# Side-chain swaps in a minibinder against 5-hydroxyisourate hydrolase

The target was 5-hydroxyisourate hydrolase from Actinomycetota.

Target sequence: MPTLSTHVLDAALGRPAPGLAVTLTGPDGAEVATATTDDDGRFRFADPVGLGVHELRFATGAWFAAQDRDTFFPHVALAFEVTDAQPHFHVALLLSPFAYTTYRGS

Starting binder sequence: GKFKKLELHMTMALPVEKNGKKKTYYMEMTVDIEAPEEQEDEAIMEKVKEEAKVAKEVVKELEKQ

Predicted complex (target, then binder):
């Protein structure tokens, strides 16, 4: 079963986004795990994940608020499909107060 | 070195104020870039900065209307 990691950067300040709460939801809508990004803005989920559509919910509103920074988005949620085509899935997020960007490689 | 193709998904909120009225436009775009594997982060950050500049110009145009 594949493993999962995430990486969050503050694109406005050019820094990692540490201390950001993240919730992983599985294909049946149940919460599978919670996480907090480390000092480099990273987290790797310890247990492999099941197949199907998952969602990572990033508590970006609270994260910006703790820094006394305004943001338009109360949170960011990214849906992605886990398949057995690859052993590891990496979901990256770049944050700005009024924009966010995710990407995938080929 | 090997080049990677990256598909960037960007979402932006564009707050506009005209005549004391506030309205927020929502823009979503997908952008494809290519970068050497070892320069991936730099290329993405540069593209995000470019698109942020374009977004600011869009806000200025919307405020003129």
């Amino acid at each position: 079963m594949p493993t999962l990691s995430t990486h969050v950067l503050d694109a406005a300040l050019g820094r990692p986004a540490p201390g950001l709460a993240v919730t992983l939801t599985g294909p049946d809508g149940a919460e599978v795990a919670t996480a907090t990004t480390d000092d480099d803005g990273r987290f790797r989920f310890a247990d492999p994940v099941g197949l199907g559509v998952h969602e990572l919910r990033f508590a970006t509103g609270a994260w910006f608020a703790a820094q006394d920074r305004d943001t338009f988005f109360p949170h960011v949620a990214l849906a992605f499909e886990v398949t057995d085509a690859q052993p590891h899935f990496h979901v990256a997020l770049l944050l700005s107060p009024f924009a966010y960007t995710t990407y995938r490689g080929s | 070195g090997k080049f990677k193709k990256l598909e960037l998904h960007m979402t932006m909120a564009l707050p506009v104020e005209k005549n004391g009225k506030k309205k927020t436009y929502y823009m979503e775009m997908t952008v494809d870039i290519e970068a050497p594997e070892e320069q991936e982060d730099e290329a993405i950050m540069e593209k995000v900065k470019e698109e942020a500049k374009v977004a600011k110009e869009v806000v200025k145009e919307l405020e003129k209307q």

All structures and changes in binding described here were computed, and none was checked by experiment.

## The binder's first strand and helix

Design 1 made the swap Thr11→Lys in the first strand of the starting binder, which served as the initial baseline. Predicted affinity was about the same. Thr11 had rested against target Phe73 and Tyr100 and formed a backbone hydrogen bond with Tyr100. Lysine lost the Phe73 contact but kept the others and added a hydrogen bond to Tyr100, perhaps an even trade. The swap was not kept.

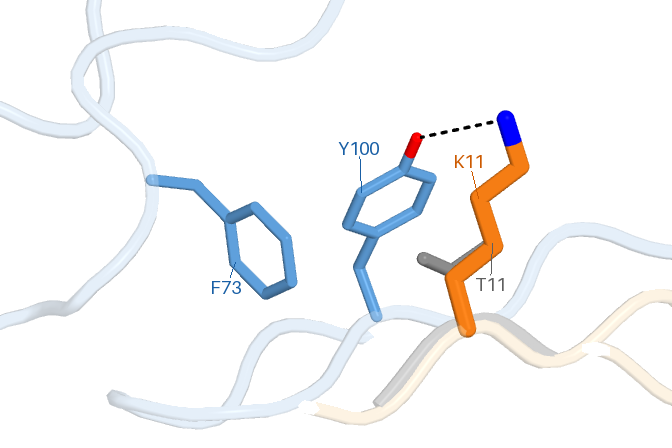
Binder Thr11→Lys, with the old side chain in gray, the new one in orange, and target Phe73 and Tyr100 in blue. Throughout, dashed lines are the polar contacts of just the one model drawn; the text goes by what most predictions agree on, which may be fewer bonds.

Design 2, Met45→Arg in the binder's helix, performed like the baseline in silico and was set aside. Methionine had only grazed target Ala11, Gly14 and Leu94, and arginine found no lasting partner, so there was probably little to lose.

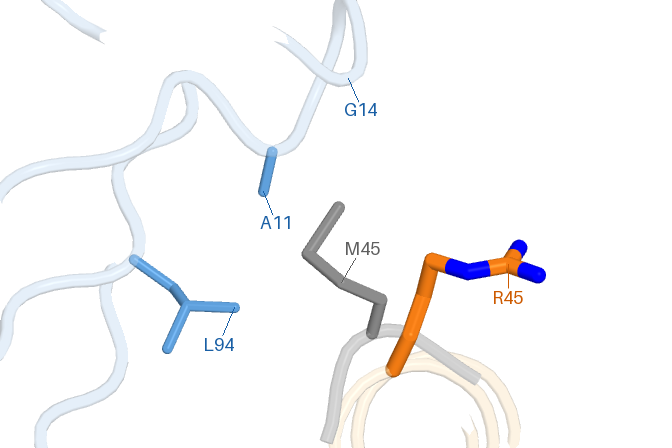
Binder Met45→Arg near target Ala11, Gly14 and Leu94.

Design 3 combined Glu7→Asp and Ala13→Glu in the first strand and gave a predicted loss. Glu7 had made a backbone hydrogen bond and a salt bridge with target Arg104, while Ala13 had touched target Phe72 and paired with the backbone of Phe98. The variant could not be placed reliably on the target. Either the shorter reach of aspartate or a new charge beside aromatic rings could have been responsible.

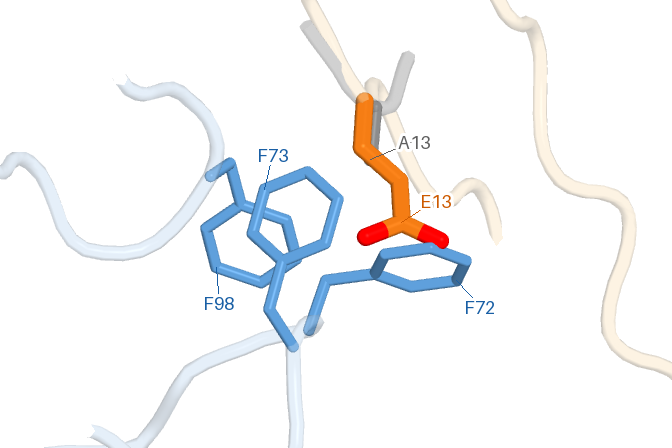
Binder Ala13→Glu, laid onto the baseline's pose, with target Phe72, Phe73 and Phe98.

In design 4, Glu7→Leu left predicted binding essentially unchanged and was not retained. Leucine preserved the backbone hydrogen bond to target Arg104 and replaced the salt bridge with packing against that residue. The charge pair therefore seemed dispensable, which pointed to position 13 as the likelier trouble in design 3.

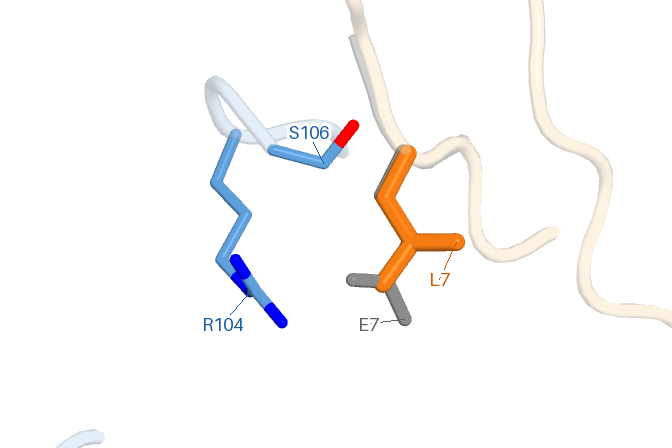
Binder Glu7→Leu beside target Arg104 and Ser106.

Design 5 introduced Met10→Lys and Ala13→Lys into the same strand and underperformed in silico. Met10 had lain against target Thr101, and Ala13 against target Phe72; with the lysines, no dependable complex emerged. Stripping water from a charged group is costly without a compensating partner, a penalty that might have applied at either site.

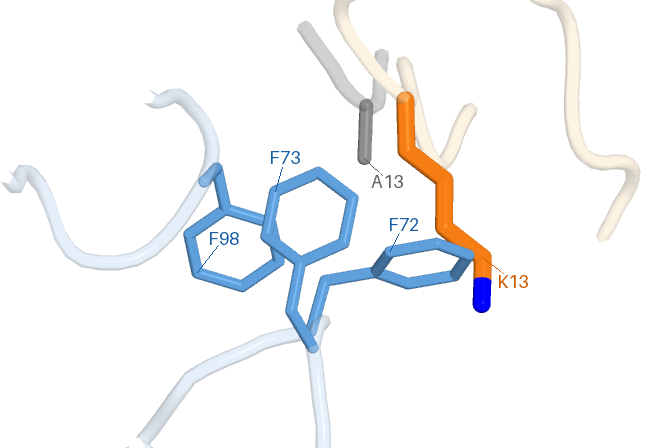
Binder Ala13→Lys, superimposed on the baseline's pose, with target Phe72, Phe73 and Phe98.

## The target's aromatic loops and neighboring strands

Design 6 carried Tyr26→Asn in the binder's second strand, with no clear predicted gain or loss. Tyrosine had just brushed target Phe73, and asparagine made similarly faint contact with Phe72, suggesting that the ring had contributed little. Elsewhere, binder Asp41 gained packing against target Leu9 without evident benefit. The baseline stayed as it was.

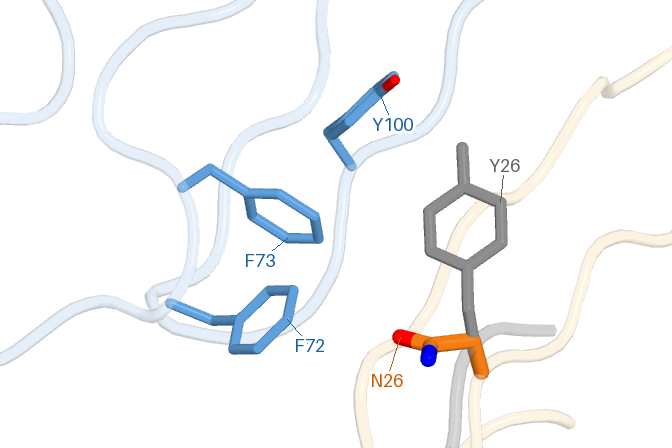
Binder Tyr26→Asn with target Phe72, Phe73 and Tyr100.

Design 7 paired Thr24→Met in the second strand with Ile44→Tyr in the helix, and predicted affinity was lower. Thr24 had contacted target Phe72, and Ile44 had sat against target Leu94 and Tyr103. Both replacements were larger, making crowding plausible, but the modelled complex was too uncertain to show it, and neither swap could be singled out.

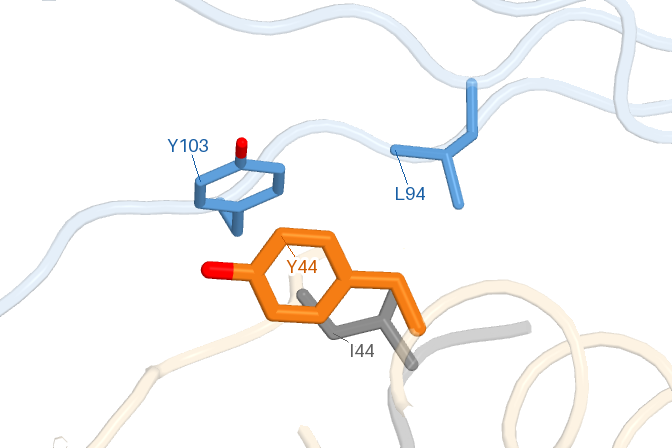
Binder Ile44→Tyr beside target Leu94 and Tyr103.

Design 8, with Thr11→Phe and Ala13→Asn in the first strand, was predicted to weaken binding. The original residues had paired with the backbones of target Tyr100 and Phe98 while fitting compact side chains against the surrounding rings. The new contacts could not be assigned with confidence. A bulky ring at position 11, a larger polar group at 13, or both may have disturbed that fit.

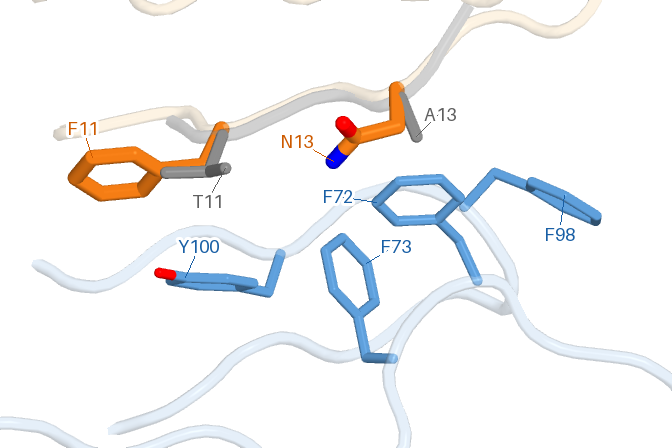
Binder Thr11→Phe and Ala13→Asn among target Phe72, Phe73, Phe98 and Tyr100.

Design 9 made the single swap Ala13→Trp and produced a predicted loss. No reliable arrangement replaced alanine's contacts with target Phe72 and Phe98. Tryptophan often suits aromatic neighbors, so size was the likelier obstacle: close backbone pairing may have left room for little more than a methyl group. That reading also fitted the double swaps containing glutamate, lysine or asparagine here.

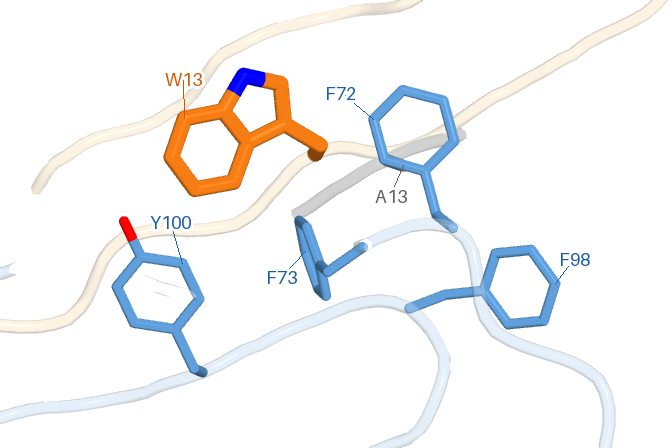
Binder Ala13→Trp with target Phe72, Phe73, Phe98 and Tyr100.

## Around target Thr102 and Tyr103

In design 10, His9→Asn in the middle of the first strand made no appreciable difference to predicted affinity. Asparagine gave up histidine's packing against target Thr102 but maintained the backbone hydrogen bond, suggesting that the main chain mattered more here. The starting binder remained the baseline.

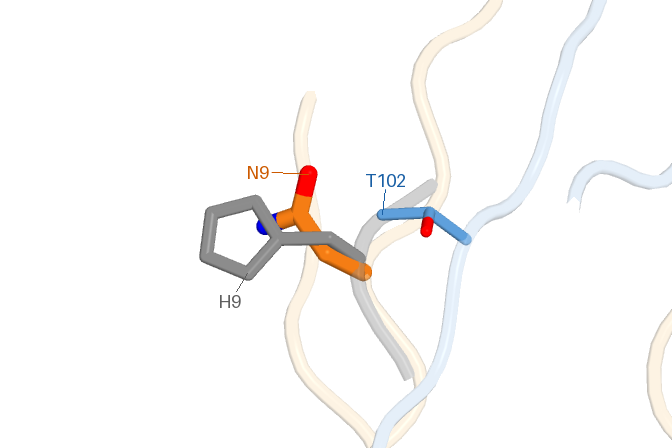
Binder His9→Asn opposite target Thr102.

Design 11 shortened a helix side chain with Ile44→Val and outperformed the baseline in silico. Valine, one carbon smaller, still met target Leu94 and Tyr103. Binder Asp41, about a turn away, now packed against target Leu9 and hydrogen-bonded to Tyr103. The smaller residue may have let the helix settle more favorably while preserving its hydrophobic contacts. This design became the baseline.

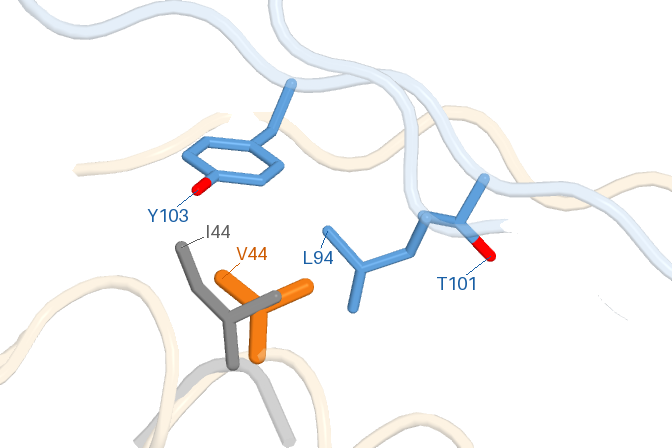
Binder Ile44→Val with target Leu94, Thr101 and Tyr103.

Design 12 added Leu8→His in the first strand, and the predicted loss was large. Leucine had nestled against target Thr101 and Tyr103, whereas the histidine variant had no trustworthy bound structure. A rigid, polar ring was probably a poor substitute for an aliphatic group in that sheltered position.

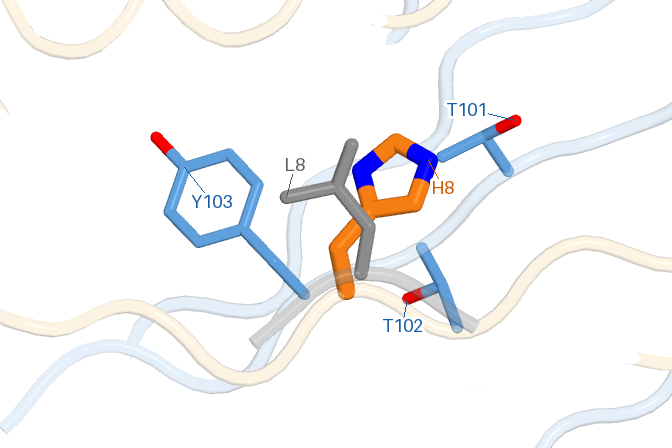
Binder Leu8→His beside target Thr101, Thr102 and Tyr103.

## The binder's second strand and helix face

Design 13, Thr24→Ile in the second strand, was level with the baseline in silico and was not carried forward. Both residues touched target Phe72, and the backbone of binder Lys5 gained a hydrogen bond to target Ser106. Threonine and isoleucine both branch at the beta carbon, so they may have offered the ring much the same surface.

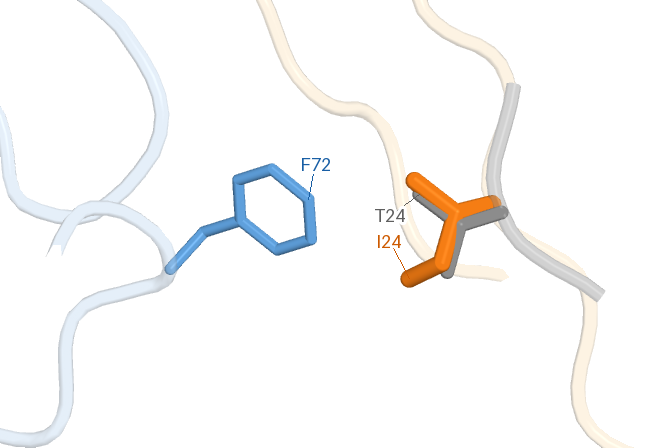
Binder Thr24→Ile next to target Phe72.

Design 14 placed Asp41→Ile in the helix, and predicted affinity was far lower. Aspartate had contacted target Leu9 and hydrogen-bonded to Tyr103. The variant's placement was uncertain, but an isoleucine side chain cannot form such a bond, which suggested that this site needed a polar group.

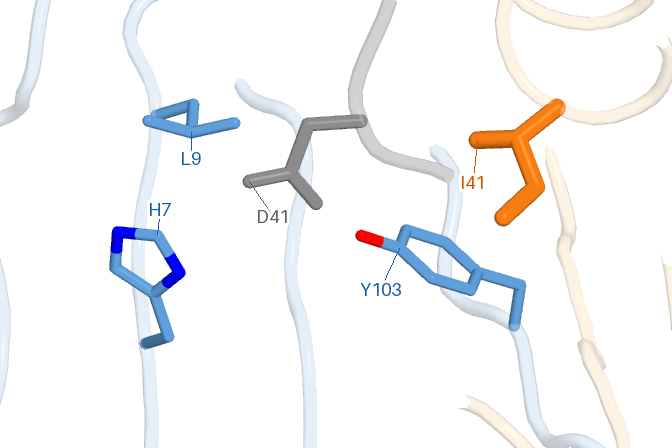
Binder Asp41→Ile, laid onto the baseline's pose, with target His7, Leu9 and Tyr103.

Design 15 combined Asp41→Ile with the reversion Val44→Ile and underperformed by a wide margin in silico. The baseline pair had engaged target Leu9, Leu94 and Tyr103; the two isoleucines yielded no convincing complex. Restoring bulk at position 44 evidently did not compensate for removing the carboxylate at 41.

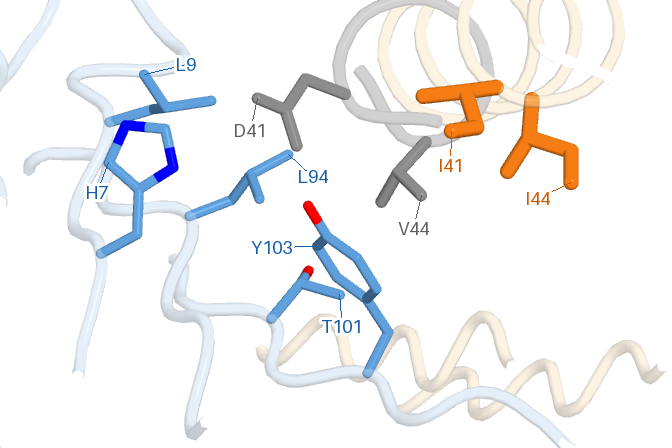
Binder Asp41→Ile and Val44→Ile, overlaid on the baseline's pose, with target His7, Leu9, Leu94, Thr101 and Tyr103.

Design 16 changed both strands, with Thr11→Val and Tyr26→Met, and was predicted to strengthen binding. Valine retained threonine's packing against target Phe73 and Tyr100 and its backbone hydrogen bond, while presenting a methyl in place of a hydroxyl. Tyr26 had lacked a steady target contact, but flexible methionine reached both Phe72 and Phe73. Better nonpolar coverage of these rings was a plausible cause, although the share of each swap was unknown. Both joined Val44 in the baseline.

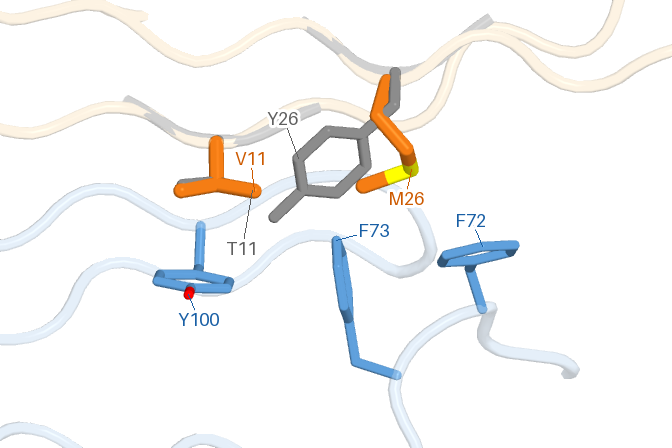
Binder Thr11→Val and Tyr26→Met with target Phe72, Phe73 and Tyr100.

## The helix and the end of the first strand

Design 17 introduced Val44→Tyr in the helix, giving a large predicted loss. Tyrosine still contacted target Leu94 and Tyr103, and binder Val48 picked up packing against Leu94, but binder Asp41 lost its hydrogen bond to Tyr103. The ring may have displaced the helix enough to leave that carboxylate unpaired. This agreed with the predicted preference for valine over isoleucine and with the outcome of design 7.

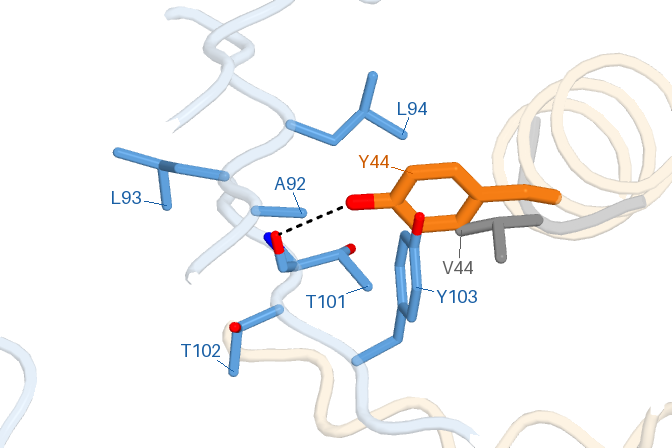
Binder Val44→Tyr among target residues including Leu94, Thr101 and Tyr103.

In design 18, Pro15→Met toward the end of the first strand was neutral for predicted binding. Each side chain lay against target Phe98, which seemed to accept either nonpolar shape. Proline stayed in the baseline.

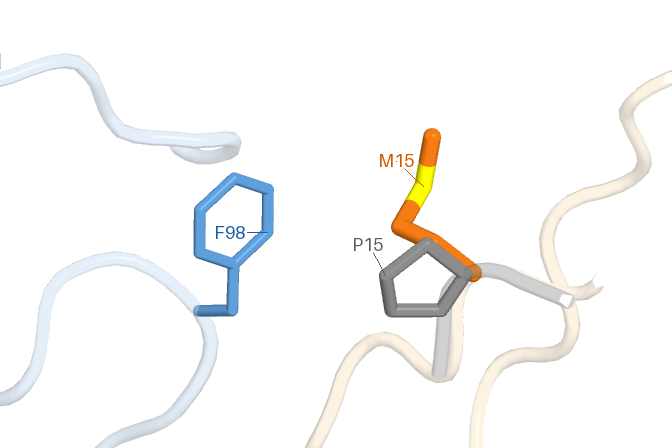
Binder Pro15→Met beside target Phe98.

Design 19 lengthened a helix side chain with Asp41→Glu, and predicted affinity was far higher. In the baseline, aspartate's contact had been a hydrogen bond to target Tyr103. Glutamate instead hydrogen-bonded to target His7 and packed against Leu9. Neighboring binder Glu40 gained packing against target Tyr103 and a hydrogen bond to the backbone of Ser106, while binder Leu8 lost its contact with target Thr101. The extra methylene apparently carried the same charge to a better partner, and the new contacts seemed to outweigh those surrendered. The swap was kept.

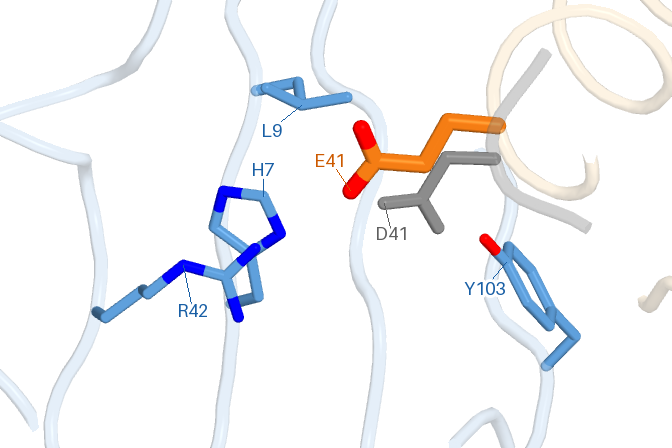
Binder Asp41→Glu with target His7, Leu9, Arg42 and Tyr103.

## The whole interface

Design 19 was the best overall and far outperformed the starting binder in silico, with a confidently modelled interface. It carried Thr11→Val, Tyr26→Met, Asp41→Glu and Ile44→Val.

Final binder sequence: GKFKKLELHMVMALPVEKNGKKKTYMMEMTVDIEAPEEQEEEAVMEKVKEEAKVAKEVVKELEKQ

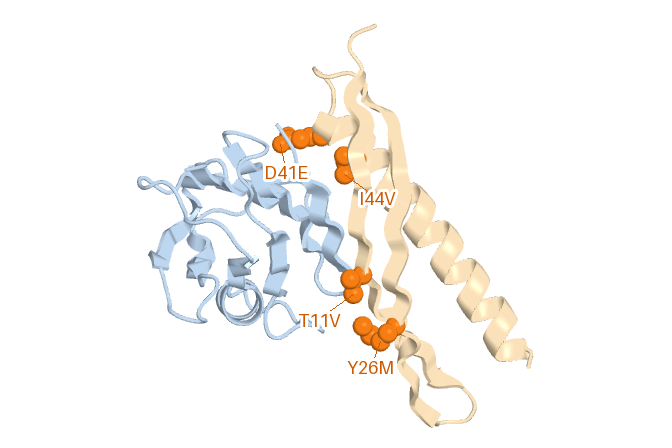
The final complex, with the target in pale blue, the binder in pale orange, and side chains that differ from the start as orange spheres.

The predictions favored a binder that paired a strand with the target, joining the backbones of binder positions 9, 11 and 13 to target Thr102, Tyr100 and Phe98. Along that strand, they preferred leucine over histidine at position 8, against target Tyr103, and a small alanine at 13. Over target Phe72, Phe73 and Tyr100, they favored the nonpolar combination of binder Val11 and Met26.

On the helix, the predictions favored a compact hydrophobic residue at position 44, with valine fitting against target Leu94 and Tyr103. At position 41 they favored a hydrogen-bonding side chain, best of all a glutamate long enough to reach target His7. Binder positions 7, 9, 15, 24 and 45 each tolerated the swap tested there alone.

The changes to avoid, judging by the predicted losses, were histidine at binder position 8, isoleucine at 41, a bulky ring at 44, and enlargement of the side chain at 13.